Designing a nanobody against Mytilus U6 snRNA phosphodiesterase

A tyrosine on a strand near the C-terminus of Mytilus U6 snRNA phosphodiesterase meets all three binding loops (CDRs) of the starting nanobody.

Target sequence: MSLLVEYSDSESDVDSESEQAACPKKMKFAEKTDKHPDPKRQQLPLPDSIVKLYDKEEKHEDDSSKHGGRIRTFSHEKGNWATLVFIPYEADNHLTDMVEELLLCLRPLEFNMMEEFHMSLSRTVTIRHHWIQSLIDSLQSKISTLSSFPCEMSKLKFYVNDEKTRSFLALEVASISKTLSKYVQVVDTCFKEFKLQTYYKNPSFHISLAWCVGDVISKISKEKTEELEKIWNTTCEESPELKYFYARKVNCKTGNRVFSFDVTDT

Starting nanobody: QVQLVESGGALVQPGGSLRLSCAASGFTSPIIVIRWYRQAPGKEREWVAGMFPEENGTSYEDSVKGRFTISRDDARNTVYLQMNSLKPEDTAVYYCNVMSEGLYWGQGTQVTVSS

Modelled complex:
């Protein structure tokens, strides 16, 4: 569980309360540069969700490997890099406190809070190392024409990855306009230029909150699901601002490198 | 064309009061969320207060709770931020933000609290 926590509770002057173990509205994203995304690099590992999706894609590719045995997987990093395009989500203490309540409610299932929150605009794909900069340049060019837009979180949902090795708890997200579909279309256009798999035809959007090892969805009763949704609804009654946020940047993570693109304000 | 125009920013002494206004015009879709943000010099823009569609749906950043009140006059299509017991830390440019079919920002109005 590699994690780069610049989450600092030292910003207590913002909230006159104790430690806000949650939302770092003023911390995590504040320190990021910049406008004009040079590929600025930090040595960050991929988030677990990205790594797992990448590994899963490679395993599906193995179906063709019976031929000569050579056709292996990406696993040989001949410059193959797991890549995901997403909108980062900066959670505050109200959200992370709620996630902690959800985790307690889910015991004895051992869900773990996501280290970084995001809303995917693409599948996790593999790109060759020497194409990375061209992909980033294409994304920069096309994403700069998009406008920031409002989003609404609606309800909790569980899903499991295709390999059934991890289960996720997420909040479904919708845009008030069709802008989110436009973002996916722009990303898909860039991906097609590099013959990469595009997103789903009828995408549903969500922000994953937590994950658990294995396929545990069948172990979650209807009553438990209702308890979880009550926690979400109660949180929204107390902190209605959590339901509404706006998207103003797009990130592309490839391997350990993260590239950020700002969109145009409305 | 959508426009948001803030007004009411001024220089005031600590402990003073100020009311900011945000006049909204040109919206053809429902206004769903109204927020006030502020940005102090050298700092990032931060949320201050919001008015949400839920019943009695107002919320405030902790440092302004009890001092600031967001309100709305639908007949005038205007949103207000009443700021009482002002502190030097409240010095910032204050922005109105509206969520409708998109996000819209005003130009900002300067509030300065100093002796």
């Amino acid at each position: 569980m590699s994690l780069l926590v610049e989450y600092s509770d030292s910003e207590s002057d913002v909230d006159s309360e104790s430690e806000q173990a949650a939302c770092p509205k003023k911390m995590k994203f504040a320190e990021k540069t910049d406008k004009h995304p040079d590929p600025k690099r930090q040595q960050l590992p991929l988030p677990d969700s990205i790594v797992k999706l990448y590994d899963k894609e490679e395993k599906h590719e193995d179906d063709s490997s019976k031929h000569g045995g050579r056709i292996r997987t990406f696993s040989h990093e001949k410059g193959n890099w797991a890549t995901l395009v997403f909108i980062p989500y900066e959670a505050d203490n109200h959200l992370t406190d709620m996630v902690e309540e959800l985790l307690l409610c889910l015991r004895p299932l051992e869900f773990n809070m996501m280290e970084e929150f995001h809303m995917s605009l693409s599948r996790t794909v593999t790109i060759r190392h020497h194409w990375i900069q061209s992909l980033i340049d294409s994304l920069q060019s096309k994403i700069s024409t998009l406008s920031s837009f409002p989003c609404e979180m609606s309800k909790l949902k569980f899903y499991v990855n295709d390999e059934k090795t991890r289960s996720f708890l997420a909040l479904e997200v919708a845009s008030i306009s069709k802008t989110l579909s436009k973002y996916v279309q722009v990303v898909d256009t860039c991906f097609k230029e590099f013959k990469l798999q595009t997103y789903y035809k009828n995408p549903s959007f969500h922000i994953s909150l937590a994950w658990c090892v294995g396929d545990v969805i069948s172990k979650i009763s209807k009553e438990k699901t209702e308890e979880l949704e009550k926690i979400w609804n109660t949180t929204c009654e107390e902190s209605p601002e959590l339901k509404y946020f706006y998207a103003r940047k797009v990130n592309c993570k490839t391997g350990n490198r993260v590239f950020s693109f700002d969109v145009t304000d409305t | 064309q959508v426009q948001l125009v803030e007004s009411g920013g001024a220089l005031v002494q600590p402990g003073g009061s100020l009311r900011l206004s945000c006049a909204a015009s040109g919206f053809t879709s429902p206004i769903i969320v109204i927020r006030w943000y502020r940005q102090a010099p050298g700092k990032e823009r931060e949320w201050v207060a919001g008015m949400f569609p839920e019943e009695n749906g107002t919320s405030y950043e902790d440092s302004v709770k009890g001092r600031f009140t967001i309100s709305r006059d639908d007949a005038r299509n205007t949103v207000y931020l009443q700021m009482n017991s002002l502190k030097p830390e409240d010095t910032a440019v204050y922005y109105c933000n509206v969520m409708s079919e998109g996000l819209y920002w005003g130009q900002g109005t300067q509030v300065t609290v100093s002796s």

That residue is Tyr244, with numbering sequential along each chain rather than by an antibody scheme. The site also includes Pro240, Glu241 and Lys243 in a helix, Pro150 and Tyr246 on strands, and the terminal Thr266. Every structure and outcome here is a computer prediction, untested by experiment. Each candidate makes substitutions in the current lead, the best nanobody so far.

1. What does Arg35His/Phe52His/Ser100Glu do? In CDR1, Arg35 hydrogen-bonds to the backbone of target Tyr244; in CDR2, Phe52 rests against target Pro240, Glu241 and Tyr244; in CDR3, Ser100 grazes target Pro150 and Ile176. Predicted binding is reduced, and the starting design stays. No reliable pose emerges, and no single substitution can be blamed.

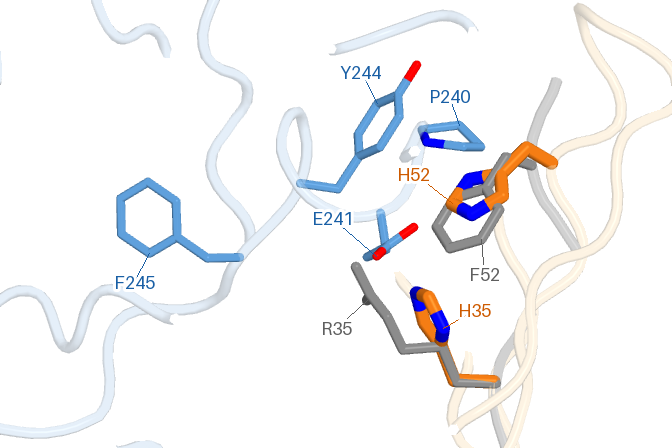
Phe52His and Arg35His are laid onto the earlier pose, with old side chains gray, new ones orange, and target Pro240, Glu241, Tyr244 and Phe245 blue. The close-ups each come from a single predicted structure, whose polar contacts are dashed; the text goes by what most predictions agree on, which may be fewer bonds.

2. How does Phe52Tyr fare, adding a hydroxyl to the ring beside target Pro240, Glu241 and Tyr244? It is predicted to boost binding and becomes the current lead. The nanobody docks differently, yet Tyr52 keeps the same partners. A ring with a polar tip may suit this partly charged patch.

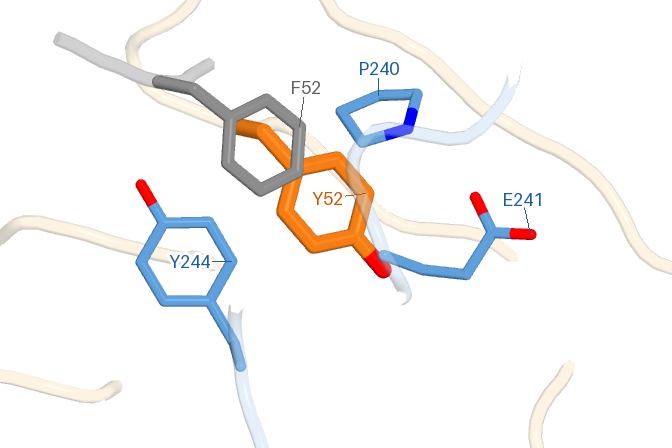
Phe52Tyr is shown with target Pro240, Glu241 and Tyr244.

3. What follows from Arg35Thr/Gly57Ala/Leu103Val? Arg35 bonds to the target's Tyr244 backbone and touches Tyr246, while Gly57 in CDR2 has no steady partner. Leu103 in CDR3 covers target Ser148, Phe149, Pro150 and Tyr246, its backbone bonding to Thr266. Predicted binding is essentially unchanged, so the current lead stays. In a different pose, Thr35 skims target Glu152 and Tyr244, Ala57 meets Ser177 and Lys178, and Val103 meets Pro240 and Tyr244.

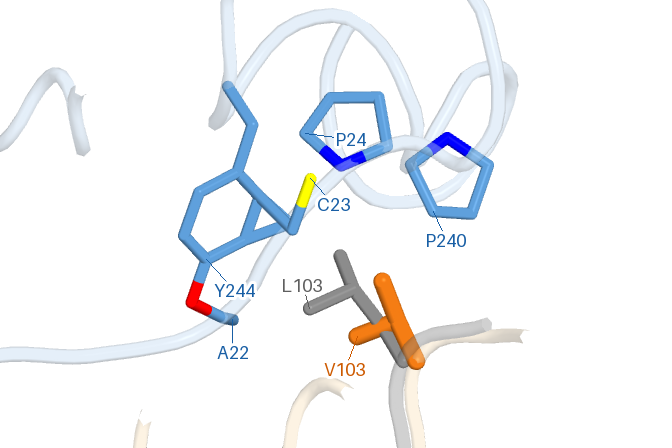
Leu103Val appears with the old binder laid onto the new pose, near target Ala22, Cys23, Pro24, Pro240 and Tyr244.

4. What about Met99Trp, where the CDR3 methionine lies against target Pro150, Tyr244 and Tyr246? This candidate is far inferior by the score and is dropped. It cannot be placed with confidence, perhaps because a rigid indole does not fit where a flexible chain does.

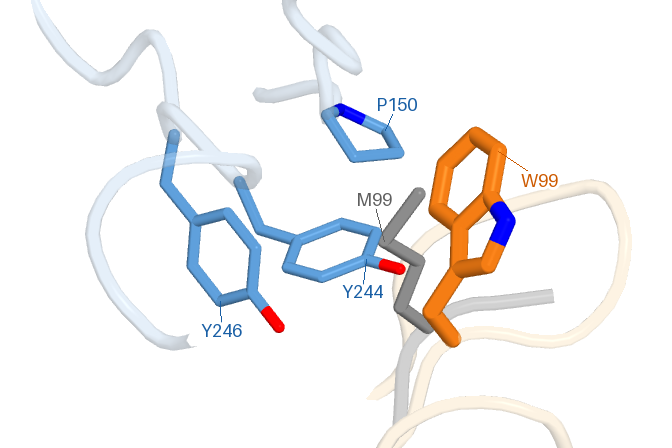
Met99Trp is laid onto the earlier pose beside target Pro150, Tyr244 and Tyr246.

5. Does Gly57Ala matter alone, given that the glycine has no lasting target contact? It is predicted to diminish binding and is set aside. Ala57 reaches target Pro240 and binder Ile32 gains Ile176, but the shifted pose separates binder Arg35 and Asn97 from target Tyr246, and Leu103 from Ser148. Those losses may outweigh the gains.

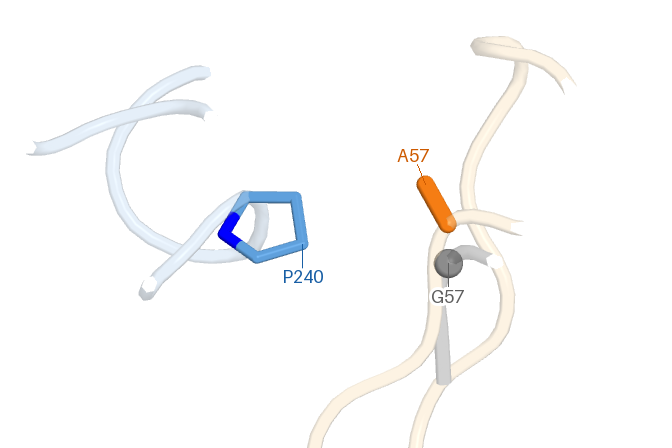
Gly57Ala is shown with target Pro240.

6. How does Ile32Val/Glu54Asn/Leu103Val compare? Ile32 in CDR1 brushes target Tyr244, Glu54 in CDR2 forms a salt bridge with target Lys243, and Leu103 covers the patch around target Pro150 and Tyr246. Predicted binding is sharply reduced, and the current lead stands. There is no dependable pose. Losing the charge pair could contribute, but that substitution is not isolated.

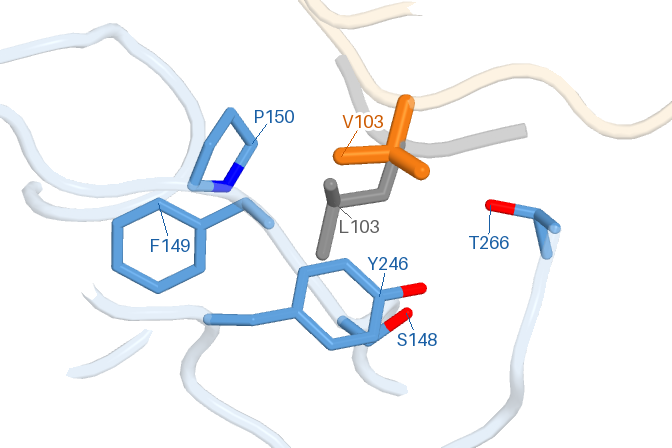
Leu103Val is shown with target Ser148, Phe149, Pro150, Tyr246 and Thr266.

7. What happens with Ser29Phe/Gly57Ala/Leu103Val? Neither Ser29 in CDR1 nor Gly57 has a steady partner, while Leu103 contacts target Ser148, Phe149, Pro150, Tyr246 and Thr266. Predicted binding is greatly improved, and all three substitutions carry forward. In a shifted pose, Val103 keeps those contacts and adds a backbone-to-backbone hydrogen bond with Thr266, Ala57 meets target Pro240, and Phe29 just grazes target Ile176. Binder Met99, Tyr104 and Trp105 gain target Phe245, Thr266 and Tyr246 respectively, though some contacts with Tyr244 and Tyr246 disappear. CDR3 may be better seated, but this comparison credits only the combination.

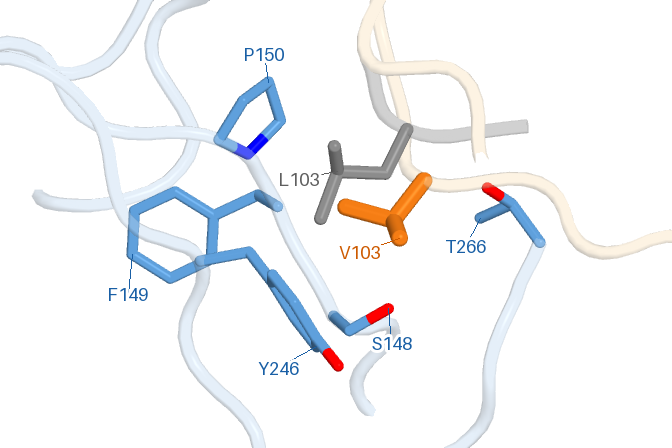
Leu103Val appears among target Ser148, Phe149, Pro150, Tyr246 and Thr266.

8. What is the effect of Arg35Thr, now that the arginine bonds to the backbones of target Glu241 and Tyr244? The candidate is superior by the score and becomes the current lead. Thr35 has no stable partner, and binder Trp105 loses a hydrogen bond to target Asp265, so contacts do not explain the gain. This design differs from candidate 3 only by Phe29, which therefore matters here despite its faint contact.

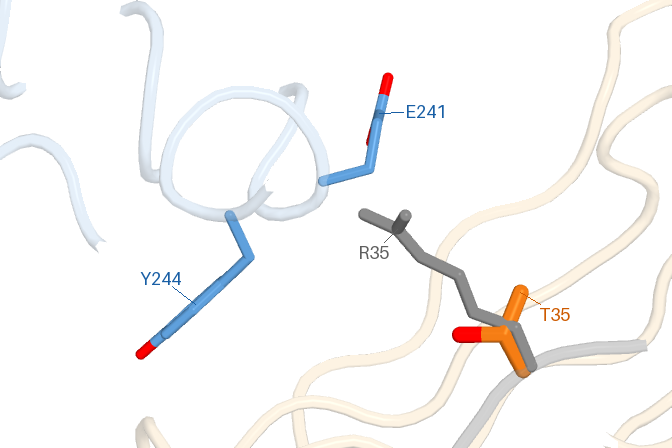
Arg35Thr is shown with target Glu241 and Tyr244.

9. Where does Tyr52Phe/Gly102Pro/Tyr104Arg take the design? Tyr52 lies against target Pro240, Glu241 and Tyr244. In CDR3, Gly102 skims target Ser148, Pro150 and Thr266, and Tyr104 rests on Thr266. The set is predicted to diminish binding greatly and is discarded. No trustworthy pose results; besides the lost hydroxyl and ring, proline might distort the backbone next to Val103.

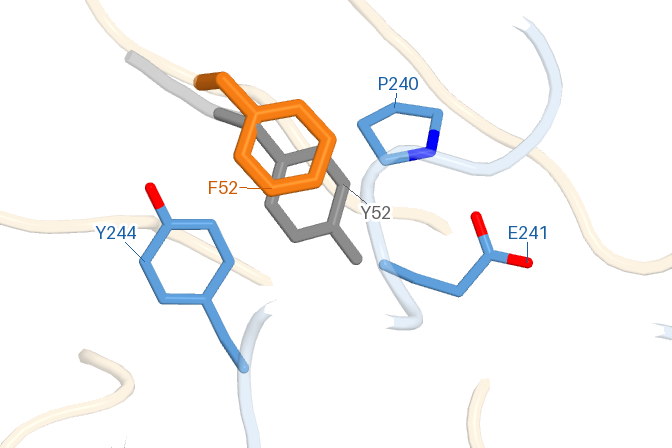
Tyr52Phe is laid onto the earlier pose beside target Pro240, Glu241 and Tyr244.

10. What if Val33Phe puts a ring where the CDR1 valine touches target Tyr244? Predicted binding is much reduced, so valine stays. The nanobody finds no convincing placement, which suggests too little room for a ring.

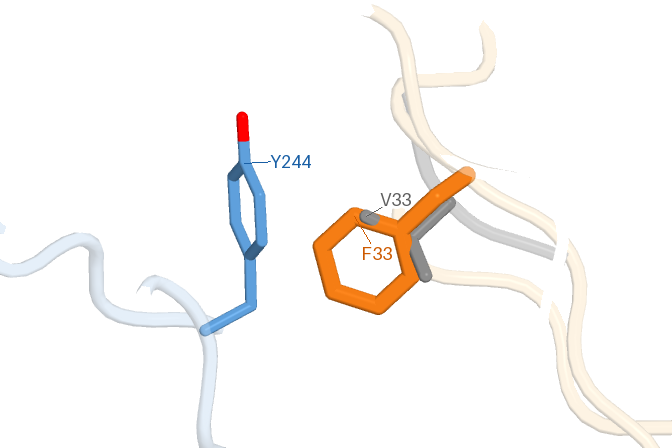
Val33Phe is laid onto the earlier pose beside target Tyr244.

11. How does Thr35Arg/Ala57Gly/Val103Leu, restoring three starting residues, turn out? Thr35 has no steady partner, Ala57 touches target Pro240, and Val103 engages the target's Pro150 patch and Thr266. By the score it is far inferior, and it is not kept. The pose shifts: Arg35 and Gly57 only brush the target, and Leu103 holds just Tyr246, through packing and a backbone hydrogen bond. Phe29 apparently needs some of the reverted substitutions alongside it.

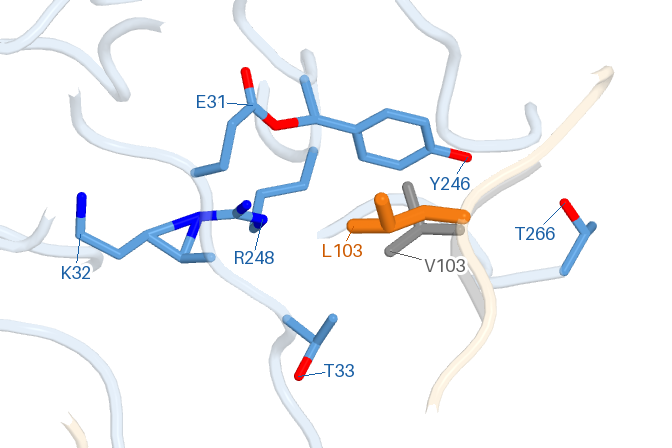
Val103Leu appears with the old binder laid onto the new pose, near target residues including Tyr246, Arg248 and Thr266.

12. What comes of Glu54Asp/Ala57Tyr/Ser100Val? Glu54 pairs with target Lys243 and bonds to Tyr244, though near the like-charged Glu152. Ala57 touches target Pro240, and Ser100 grazes Pro150 and Ile176. Predicted binding is strongly reduced, and the current lead remains. With no reliable pose, both a shorter acid missing its partners and a tyrosine crowding the helix are plausible causes.

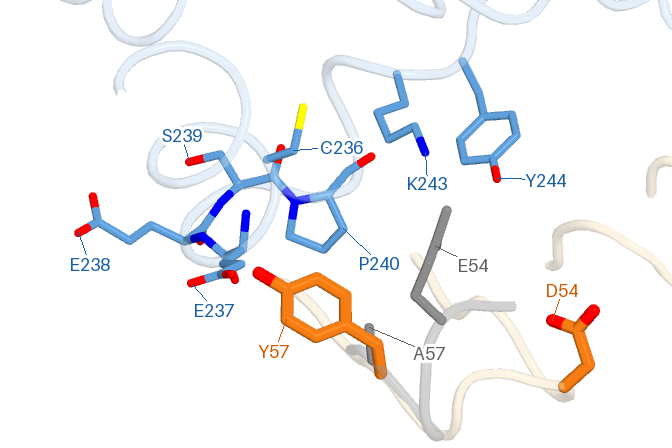
Ala57Tyr and Glu54Asp are laid onto the earlier pose near target residues including Glu238, Pro240, Lys243 and Tyr244.

13. How does Val33Met behave, replacing the valine against target Tyr244 with a longer, flexible chain? It is predicted to diminish binding markedly and is dropped. Met33 still touches Tyr244, but the nanobody docks differently. Together with the phenylalanine result, this suggests the position needs a compact side chain.

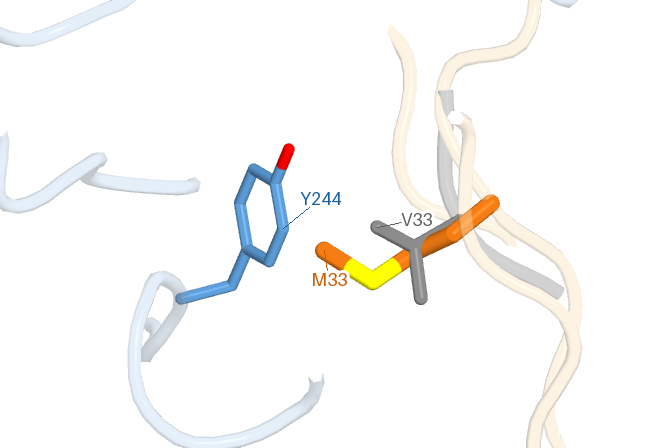
Val33Met appears with the old binder laid onto the new pose, beside target Tyr244.

14. What does Ser59His bring, where the CDR2 serine touches target Pro240 and hydrogen-bonds to Glu241? The candidate is far inferior by the score, so serine stays. His59 keeps Pro240 but bonds to the target's Glu238 backbone instead. As the pose shifts, binder Ala57 loses Pro240 and binder Glu101 loses its backbone bond to target Ser177. The larger ring probably displaces the loop.

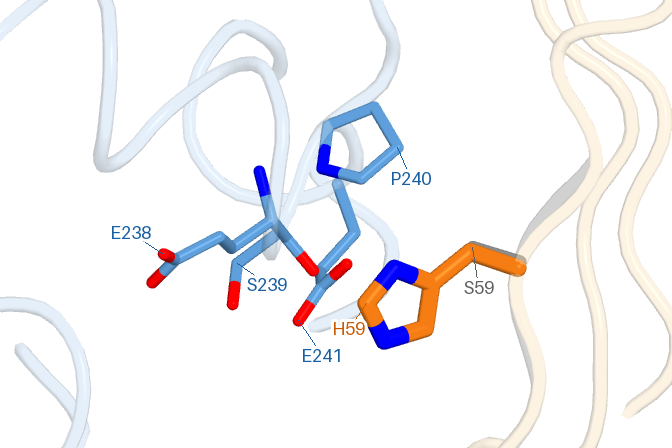
Ser59His appears with the old binder laid onto the new pose, beside target Glu238, Ser239, Pro240 and Glu241.

15. What results from Val33Pro/Thr35Arg/Val103Leu? Val33 touches target Tyr244, Thr35 has no steady partner, and Val103 engages the target's Pro150 patch and Thr266. Predicted binding is greatly reduced, and the current lead is kept. No credible pose emerges. Proline may strain CDR1, but both reversions also occur in candidate 11, so the cause is uncertain.

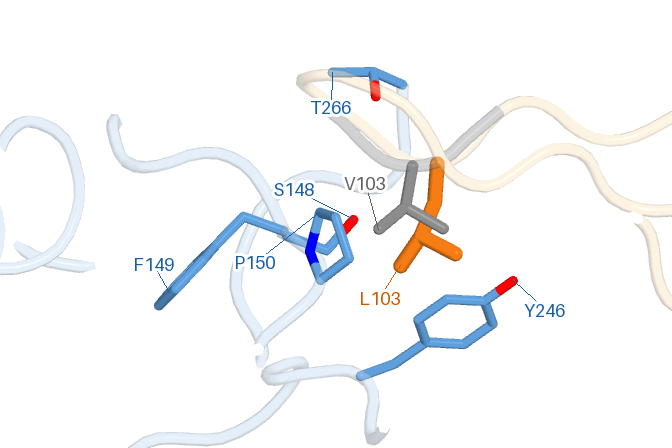
Val103Leu is shown with target Ser148, Phe149, Pro150, Tyr246 and Thr266.

The best design overall is candidate 8, carrying Ser29Phe/Arg35Thr/Phe52Tyr/Gly57Ala/Leu103Val. It is far superior to the start by the score, and its interface is confidently predicted.

Final nanobody: QVQLVESGGALVQPGGSLRLSCAASGFTFPIIVITWYRQAPGKEREWVAGMYPEENATSYEDSVKGRFTISRDDARNTVYLQMNSLKPEDTAVYYCNVMSEGVYWGQGTQVTVSS

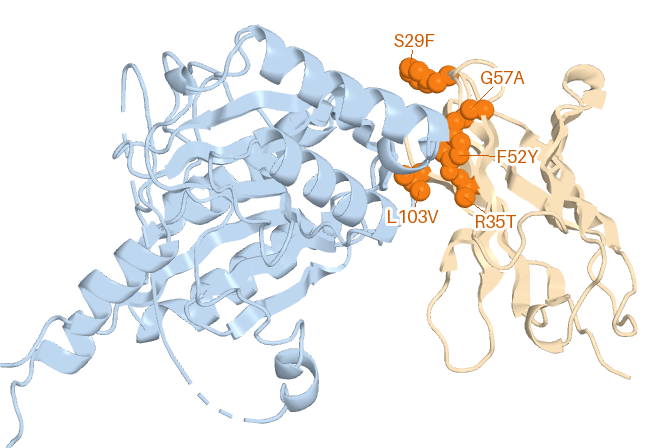
The final complex shows the target in pale blue and the binder in pale orange, with side chains that differ from the start as orange spheres.

The predictions favor a binder that holds two neighboring patches. Around target Tyr244 and the helix, they favor compact valine at binder position 33, tyrosine at 52 and a small hydrogen-bonding serine at 59. Glu54 reaches target Lys243, although its value is never tested alone. Around target Pro150, Tyr246 and Thr266, they favor flexible methionine at 99 and a CDR3 backbone that bonds to the target's last residue.

Phenylalanine at 29, alanine at 57 and valine at 103 are favored in combination, and in that setting threonine is preferred to arginine at 35. The predictions argue against Gly57Ala alone and against extra bulk at 33, 59 or 99. Less directly, they also discourage proline at 33 or 102 and replacing Glu54.